Biochemist: The target is a CinA C-terminal domain-containing protein from Bacteroidota, possibly just one domain of it: MSSLEKVIASKFKELNKTLSIAESCTGGSICSKIVSNDGASSYFKGGVVCYSTESKINILGLDAKTINNYSVVSKEVCELMAISVKNLFNSDFSIATTGNAGPGKGESNAKIGKVFISVATENNVNTYELNFDGDRKKVINNTILRALELLNDNL

The starting design is a 69-residue minibinder: MRRLDDVAVLFILNPEDGRFYAMILAPGDEDVDPDDFEPIDVDASDPRAVRAAIREEVRAAEARRRRRR

In silico complex, binder last:
């Protein structure tokens, strides 16, 4: 897994492009994974943890009516998180994640293990709906891995 | 509590005290460490102020990175 972070870093450095990240259920762990290697600051501008509905509104500027209409665990909200963090950091790329890792329901009716991942590029936003098995730790770890894989696929 | 160079800034709104916080991430960090968060003096209920504070911290971090050789 450390090799995936290095491949991503090499691609960003070669492209001379930048990255930002908005996390919810993963709690900052994708950001931590990105910085685990030296030199991440050459392309990684930073990230936000938007764990609550209030933080999605106050940090990312998402509209409360939109969150209420679609739910915090949805394609629509995940895409807006990716677009918003990209604009907030003025980065070329971004990742956003939102999902229900369990064991409780959280702020949505989403099934435990349902996760959305969005990768915003310079031209578009690609969103992936995923359903992971297992407990909270497994859901979070799988979300981290898939987010990095999907980012790499979009580079 | 700050880690310089090759760092990113992670921001969080703490629901228990309603304040806005920042954390400096550095190479070798495997987990987010709650003890590394520092409070930011901003009205956390004011989204424009929060986002302005984030942009200022990002700008400052970029300036520090450019000074490294």
């Amino acid at each position: 897994m450390s090799s995936l972070e290095k491949v991503i870093a090499s691609k960003f450095k070669e492209l001379n492009k930048t990255l930002s990240i908005a996390e919810s259920c993963t709690g900052g762990s994708i950001c931590s994974k990105i910085v685990s290697n030296d030199g991440a600051s050459s392309y990684f501008k930073g990230g936000v943890v938007c764990y609550s509905t209030e933080s999605k509104i106050n940090i990312l500027g998402l509209d409360a009516k939109t969150i209420n209409n679609y739910s915090v665990v949805s394609k629509e909200v995940c895409e807006l998180m990716a677009i918003s963090v990209k604009n907030l950091f003025n980065s070329d790329f971004s990742i956003a994640t939102t999902g229900n890792a369990g064991p409780g329901k959280g702020e949505s009716n989403a099934k435990i293990g349902k996760v959305f991942i969005s990768v915003a590029t310079e031209n578009n936003v690609n969103t992936y709906e995923l359903n992971f098995d297992g407990d909270r730790k497994k859901v979070i770890n799988n979300t981290i891995l898939r987010a990095l894989e999907l980012l790499n696929d979009n580079l | 509590m700050r880690r310089l160079d090759d760092v990113a800034v992670l921001f969080i709104l703490n629901p228990e005290d309603g304040r806005f916080y920042a954390m400096i991430l550095a190479p070798g960090d495997e987990d987010v460490d709650p003890d590394d968060f520092e409070p930011i003096d901003v009205d956390a209920s004011d989204p424009r102020a929060v986002r302005a504070a984030i942009r200022e911290e990002v700008r400052a971090a970029e300036a520090r990175r450019r000074r490294r050789r």

How does it sit?

Structural biologist: The binder's first strand pairs with a target strand, through backbone hydrogen bonds to Gly47 and Val49. Its second strand touches the target's Cys31, Val35 and Ile59, and its helix lies against the target's Asn58, Ile59, Leu88 and Phe89. All structures and binding effects here are computed by a prediction model, not measured in a laboratory.

Biochemist: We edit only the binder, judging each step against the reference, the best design so far. What about leucine in place of Val32, a loop residue resting on the target's Gly28?

Structural biologist: Predicted binding is essentially unchanged, so the reference stays. Leucine keeps that contact, and the loop apparently has room for the extra carbon.

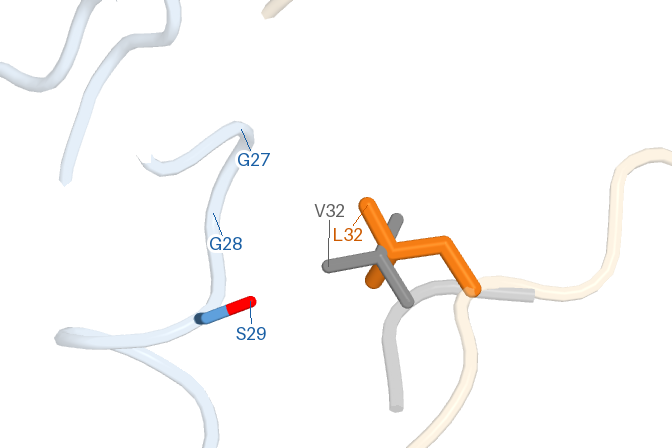
Leucine (orange) in place of Val32 (gray), near the target's Gly27, Gly28 and Ser29 (blue). Dashes in these pictures mark polar contacts in a single prediction; the description keeps to bonds found in a majority of the models.

Biochemist: And valine in place of Leu10, which lies across the target's Gly47, Val48 and Val49?

Structural biologist: That design is predicted to bind more weakly, and its placement is uncertain. Valine may be too short to cover this nonpolar patch.

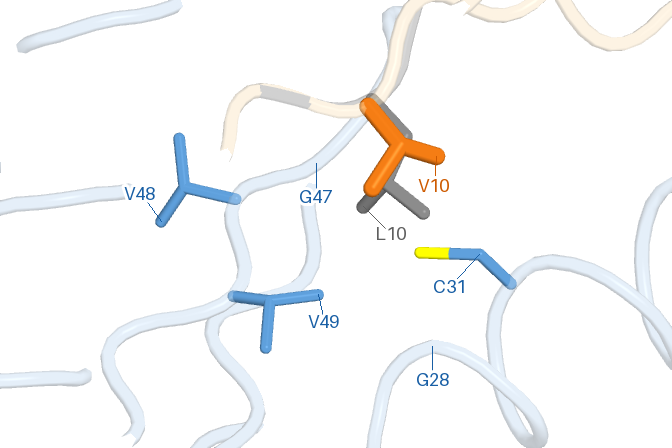
Valine in place of Leu10, with the target's Cys31, Gly47, Val48 and Val49.

Biochemist: Next come proline in place of Val9, whose backbone bonds to the target's Gly47, and asparagine in place of Ala26, which grazes the target's Val35.

Structural biologist: Predicted binding is improved, and this becomes the reference. Both contacts stay as they were. Proline might hold the first strand in a shape suited to pairing, but neither edit can take the credit alone.

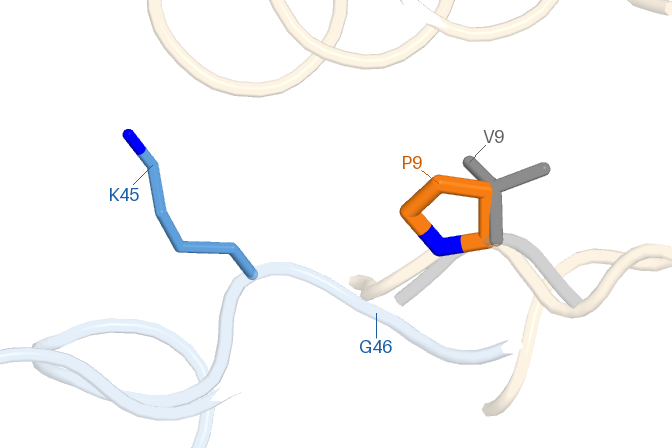
Proline in place of Val9, beside the target's Lys45 and Gly46.

Biochemist: What about alanine in place of that Pro9, with its backbone bond to the target's Gly47?

Structural biologist: It comes out behind in the prediction. The bond survives, but the binder's Ile12, Leu25 and Arg65 lose contact with the target's Tyr51, Cys31 and Ser41, respectively. Proline's ring probably restrains the backbone and helps seat other residues.

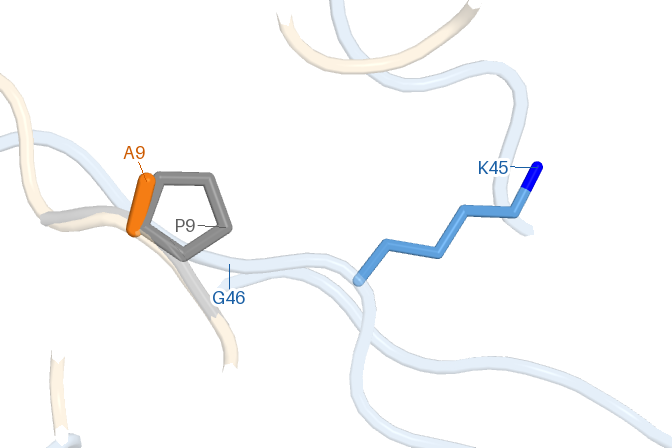
Alanine in place of Pro9, beside the target's Lys45 and Gly46.

Biochemist: Now glutamine in place of Phe20, which leans on the target's Ile59, with asparagine in place of Ala44, whose backbone bonds to the target's Asn58.

Structural biologist: The modelled interaction gets much weaker, with no reliable pose. A polar amide is probably a poor partner for isoleucine, though either edit could be responsible.

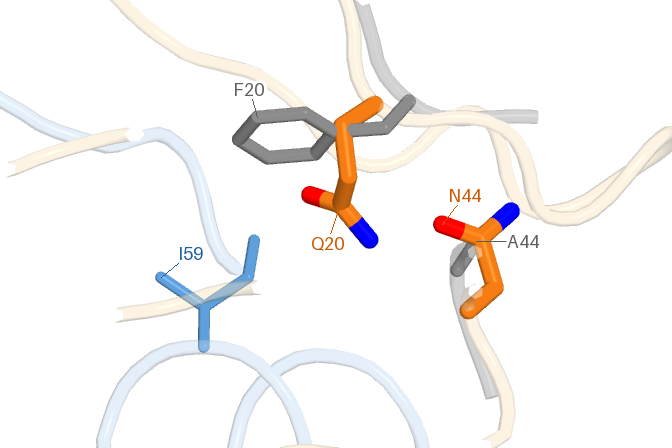
Glutamine in place of Phe20 and asparagine in place of Ala44, with the target's Ile59.

Biochemist: Take lysine in place of Phe11 and tyrosine in place of Pro15. Phe11 touches the target's Val48 and Phe89, and its backbone bonds to Gly47 and Val49; Pro15 has no lasting target contact.

Structural biologist: Predicted binding is sharply reduced, and the binder's position is in doubt. Burying a charge among nonpolar side chains would be costly, although the tyrosine may contribute too.

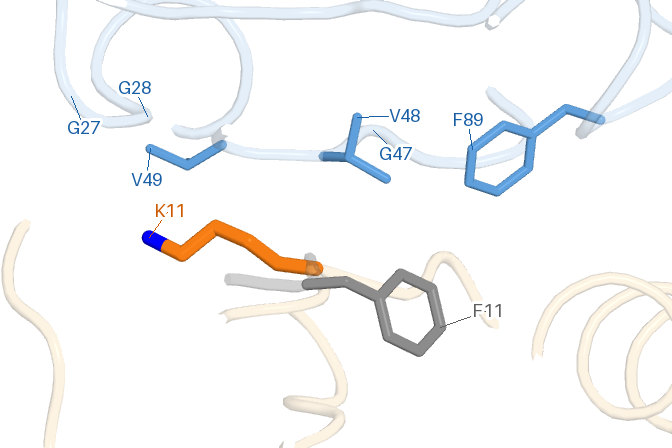
Lysine in place of Phe11, with the target's Gly47, Val48, Val49 and Phe89.

Biochemist: How does proline in place of Ala8 fare? The alanine sits against the target's Phe44.

Structural biologist: It is predicted to be damaging. Proline touches the target's Ser41 and Lys45 as well as Phe44, so extra contact is no guarantee of gain. The ring may fit this spot less comfortably than a methyl group.

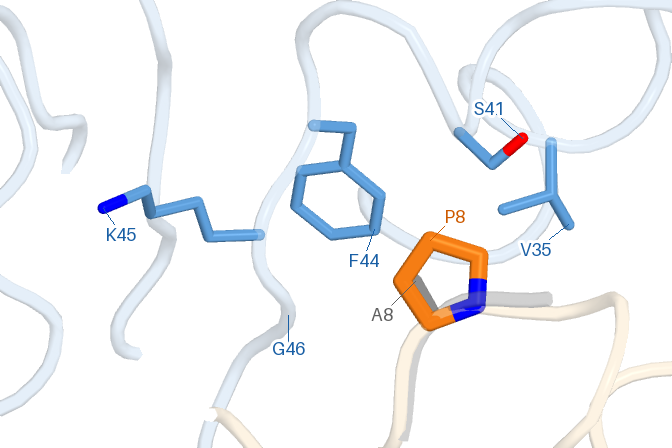
Proline in place of Ala8, near the target's Ser41, Phe44 and Lys45.

Biochemist: And tyrosine in place of Phe11, the ring against the target's Val48 and Phe89?

Structural biologist: The design falls far behind in the prediction, without a dependable pose. Only a hydroxyl is added, which suggests a snug, nonpolar site. That would also fit the earlier lysine result.

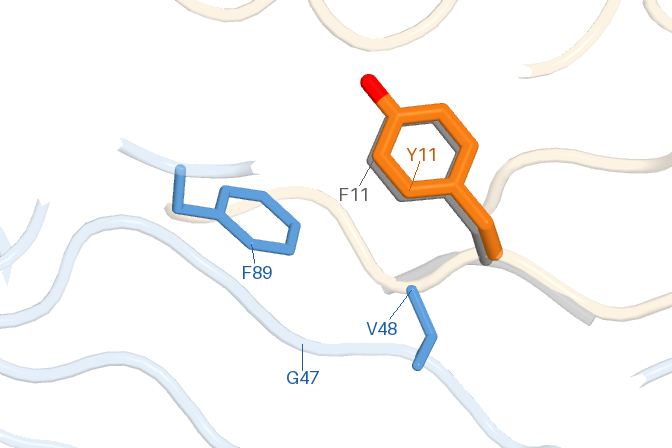
Tyrosine in place of Phe11, with the target's Gly47, Val48 and Phe89.

Biochemist: This step has histidine in place of Leu13, which contacts the target's Glu54 and Ser55, and glutamate in place of Pro47, which rests on the target's Asn58.

Structural biologist: The modelled interaction gets weaker. Histidine keeps both contacts and adds the target's Ile59, while glutamate only brushes the target's Asn58 and Gly61. The binder's Arg55 and Arg65 lose their hold on the target's Leu88 and Ser41. The helix may have shifted, but the edits cannot be separated.

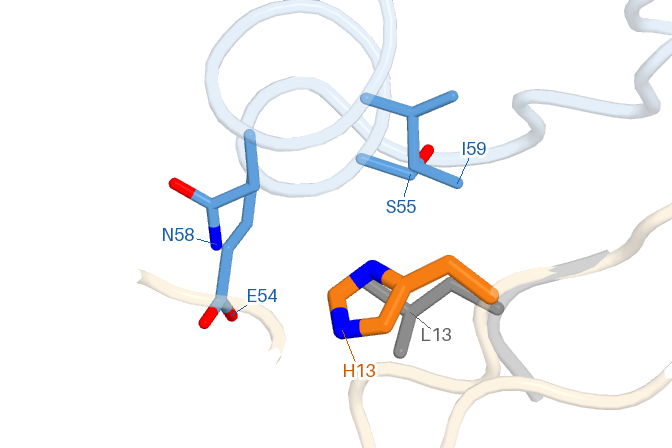
Histidine in place of Leu13, near the target's Glu54, Ser55, Asn58 and Ile59.

Biochemist: Then aspartate in place of Pro47, again by the target's Asn58, and phenylalanine in place of Ile54, which meets the target's Leu88 and Phe89?

Structural biologist: The pair is predicted to be very damaging, and no trustworthy arrangement emerges. The larger ring could crowd the helix off the target, or aspartate could lose proline's packing.

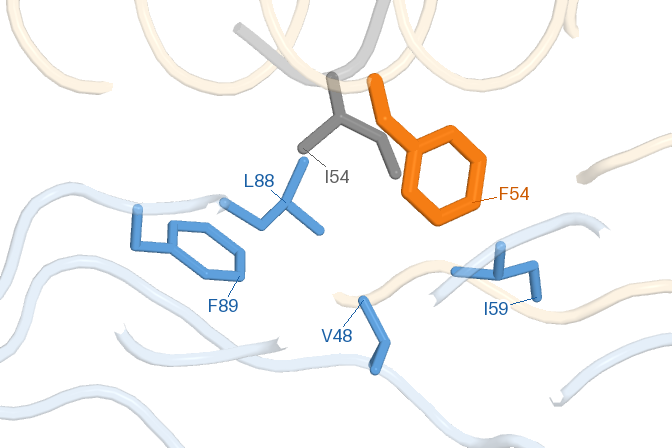
Phenylalanine in place of Ile54, with the target's Val48, Ile59, Leu88 and Phe89.

Biochemist: What about alanine in place of Pro27, a loop residue skimming the target's Val35 and Asp38?

Structural biologist: Predicted binding is greatly improved, making this the reference. Alanine touches those residues just as lightly, while the binder's Ala8 gains contact with the target's Lys45. The contacts hardly explain so large a gain; perhaps the loop settles better without proline's constraint.

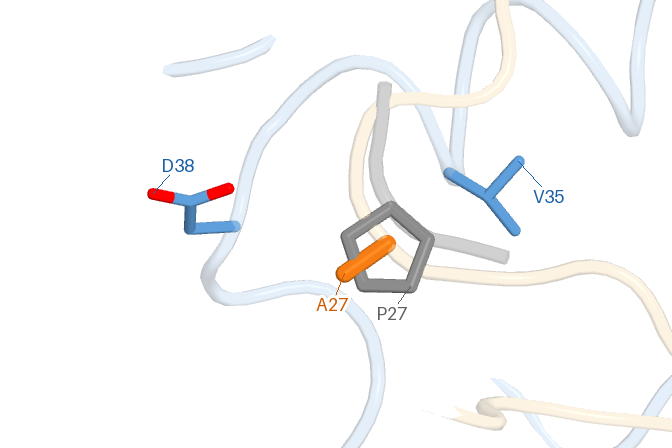
Alanine in place of Pro27, near the target's Val35 and Asp38.

Biochemist: Next are glutamate in place of Asp31, which grazes the target's Ser32, and glutamine in place of Arg51, which lies on the target's Leu88.

Structural biologist: This design is predicted to bind more tightly and becomes the reference. Glutamate remains marginal. Glutamine keeps the Leu88 contact and hydrogen-bonds to the target's backbone at Ile59 and Leu60. Its shorter, neutral side chain seems well matched to those groups, though its effect is not isolated.

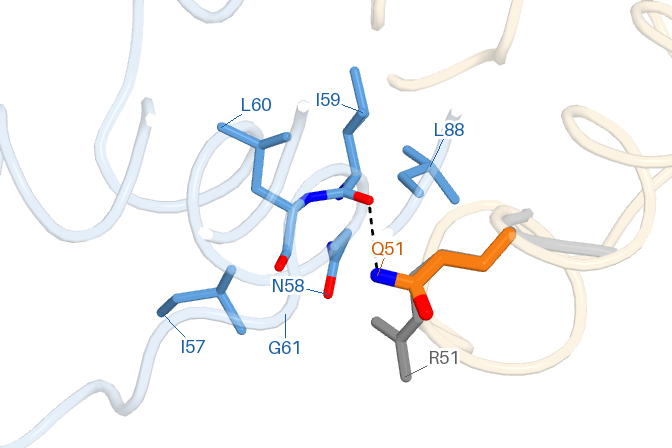
Glutamine in place of Arg51, with the target's Ile59, Leu60 and Leu88.

Biochemist: And valine in place of Ala8, which now touches the target's Phe44 and Lys45?

Structural biologist: Predicted binding is greatly reduced. Valine meets the target's Val35, Ser41 and Phe44, and the binder's Asp6 bonds to that Ser41. But the binder's Val7 loses the target's Val35, Ala40 and Ser41. As with proline, added bulk seems unwelcome, here perhaps displacing its neighbor.

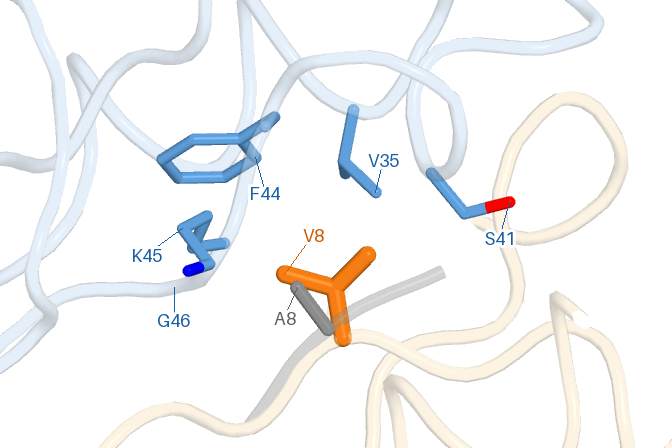
Valine in place of Ala8, near the target's Val35, Ser41 and Phe44.

Biochemist: Suppose valine in place of Ala8 comes with leucine in place of Val58, which contacts the target's Phe89.

Structural biologist: That is predicted to bind much more weakly. Leucine keeps the Phe89 contact, and valine spreads over the target's Ser41, Phe44, Lys45 and Gly46. The binder's Asp6 gains hydrogen bonds, but its Val7 again loses its contacts. Valine alone could account for the drop.

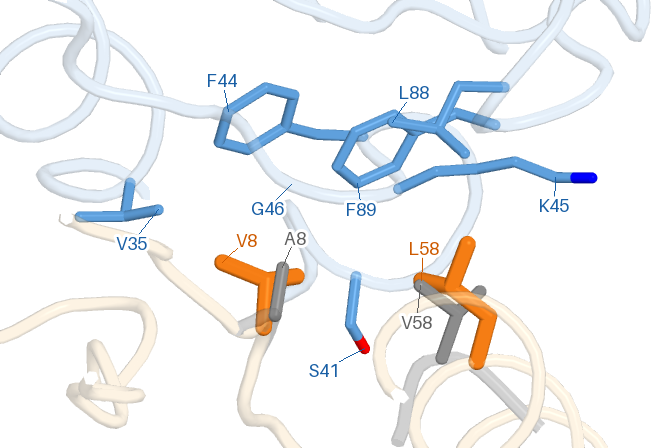
Valine in place of Ala8 and leucine in place of Val58, with the target's Phe44 and Phe89.

Biochemist: Now proline in place of Glu30, which brushes the target's Ser32, and glutamate in place of Asp41, which has no persistent target contact.

Structural biologist: It comes out far behind in the prediction. Proline's backbone bonds to the target's Ser32 and the new glutamate stays clear, but the binder's Val7 loses its contacts. A stiffer loop might alter the seating; the cause is unresolved.

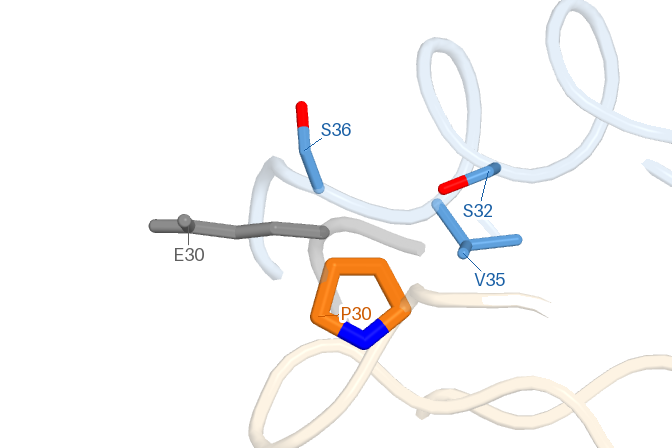
Proline in place of Glu30, near the target's Ser32, Val35 and Ser36.

Biochemist: Consider valine in place of Leu10 with leucine in place of Val32. Leu10 covers the target's Cys31, Gly47, Val48 and Val49; Val32 touches the target's Gly28 and bonds through its backbone to the target's Ser32.

Structural biologist: Predicted binding is reduced. Val10 keeps only the target's Cys31, and Leu32 keeps its packing but loses the hydrogen bond. Since leucine there was tolerated earlier, the shortened Val10 is the likelier cause.

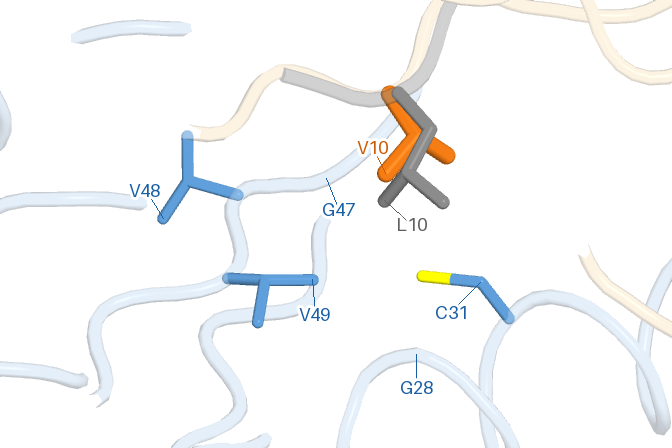
Valine in place of Leu10, with the target's Cys31, Gly47, Val48 and Val49.

Biochemist: What about glutamine in place of Leu25, which sits on the target's Cys31 and Val35?

Structural biologist: The modelled interaction gets far weaker. Glutamine keeps the target's Val35 but loses Cys31. This patch probably needs a hydrocarbon side chain, having little to offer an amide.

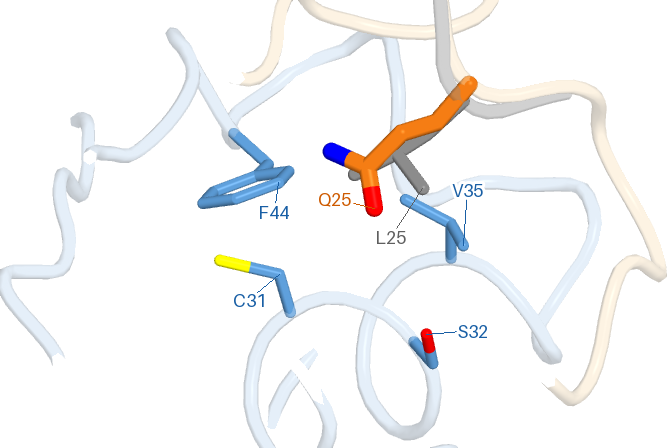
Glutamine in place of Leu25, near the target's Cys31 and Val35.

Biochemist: And valine in place of Ala8, by the target's Phe44 and Lys45, with proline in place of Glu30, by the target's Ser32?

Structural biologist: Together they come out behind in the prediction. Valine adds the target's Ser41, while proline bonds through its backbone to the target's Ser32 and touches Ser36. The binder's Arg3 and Asp6 engage the target's Asp38 and Gly39, which may soften the loss, but its Val7 is again dislodged.

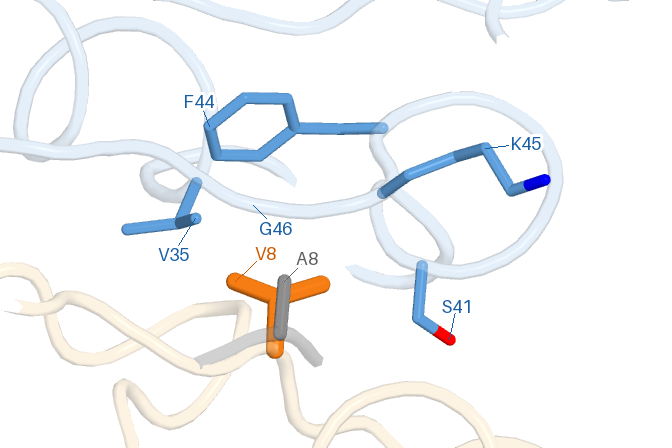
Valine in place of Ala8, near the target's Ser41, Phe44 and Lys45.

Biochemist: Then valine in place of Leu10, over the target's Cys31 and paired strand, with leucine in place of Phe20, on the target's Ile59?

Structural biologist: The design is predicted to bind more weakly. Leu20 still meets the target's Ile59, but Val10 loses the target's Val48 and Val49, and the binder's Val7 comes away. Valine's short reach again offers an explanation, leaving leucine's effect unknown.

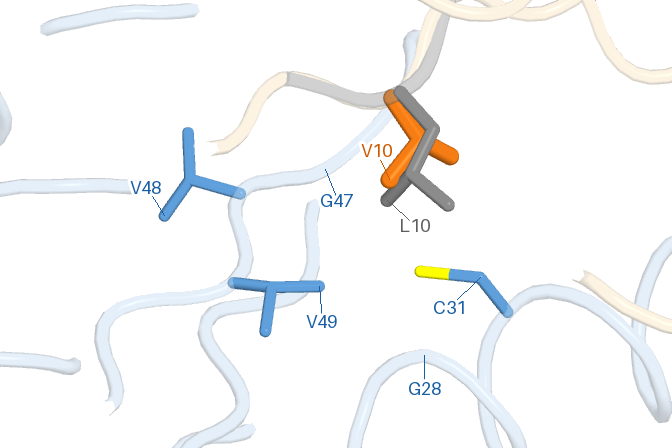
Valine in place of Leu10, with the target's Cys31, Gly47, Val48 and Val49.

Biochemist: Which design is best overall?

Structural biologist: The one carrying Pro9, Asn26, Ala27, Glu31 and Gln51, which is far ahead of the start in the prediction and has a confidently modelled interface: MRRLDDVAPLFILNPEDGRFYAMILNAGDEEVDPDDFEPIDVDASDPRAVQAAIREEVRAAEARRRRRR

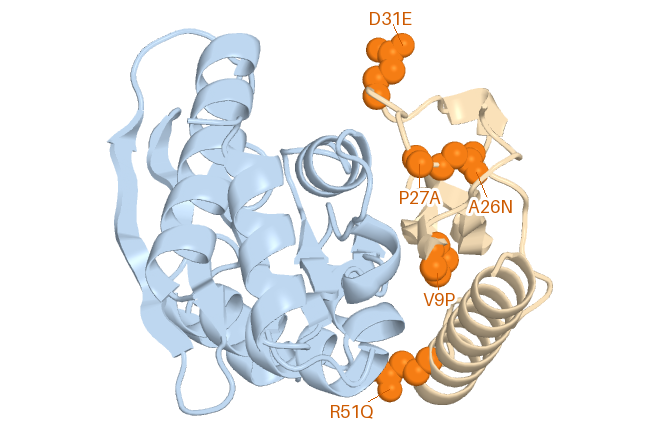
The whole final complex, with the target pale blue, the binder pale orange and side chains that differ from the start as orange spheres.

Biochemist: So what does this target want from a binder?

Structural biologist: The predictions favor a strand paired with the target's Gly47 and Val49, surrounded by closely fitted nonpolar side chains. In the binder, that means Leu10 reaching across the target's strand, Phe11 against the target's Val48 and Phe89, and Leu25 on the target's Cys31 and Val35. They also favor a small Ala8, with Val7 seated beside it, proline over alanine at binder position 9, and alanine over proline at 27.

On evidence from paired edits only, they favor keeping the binder's Phe20, Pro47 and Ile54 against the target's Ile59, Asn58 and Leu88, respectively, and using Gln51 to bond to the target's backbone. They disfavor polar groups at binder positions 11 and 25, a shorter side chain at 10 and added bulk at 8, even when that bulk brings new contacts.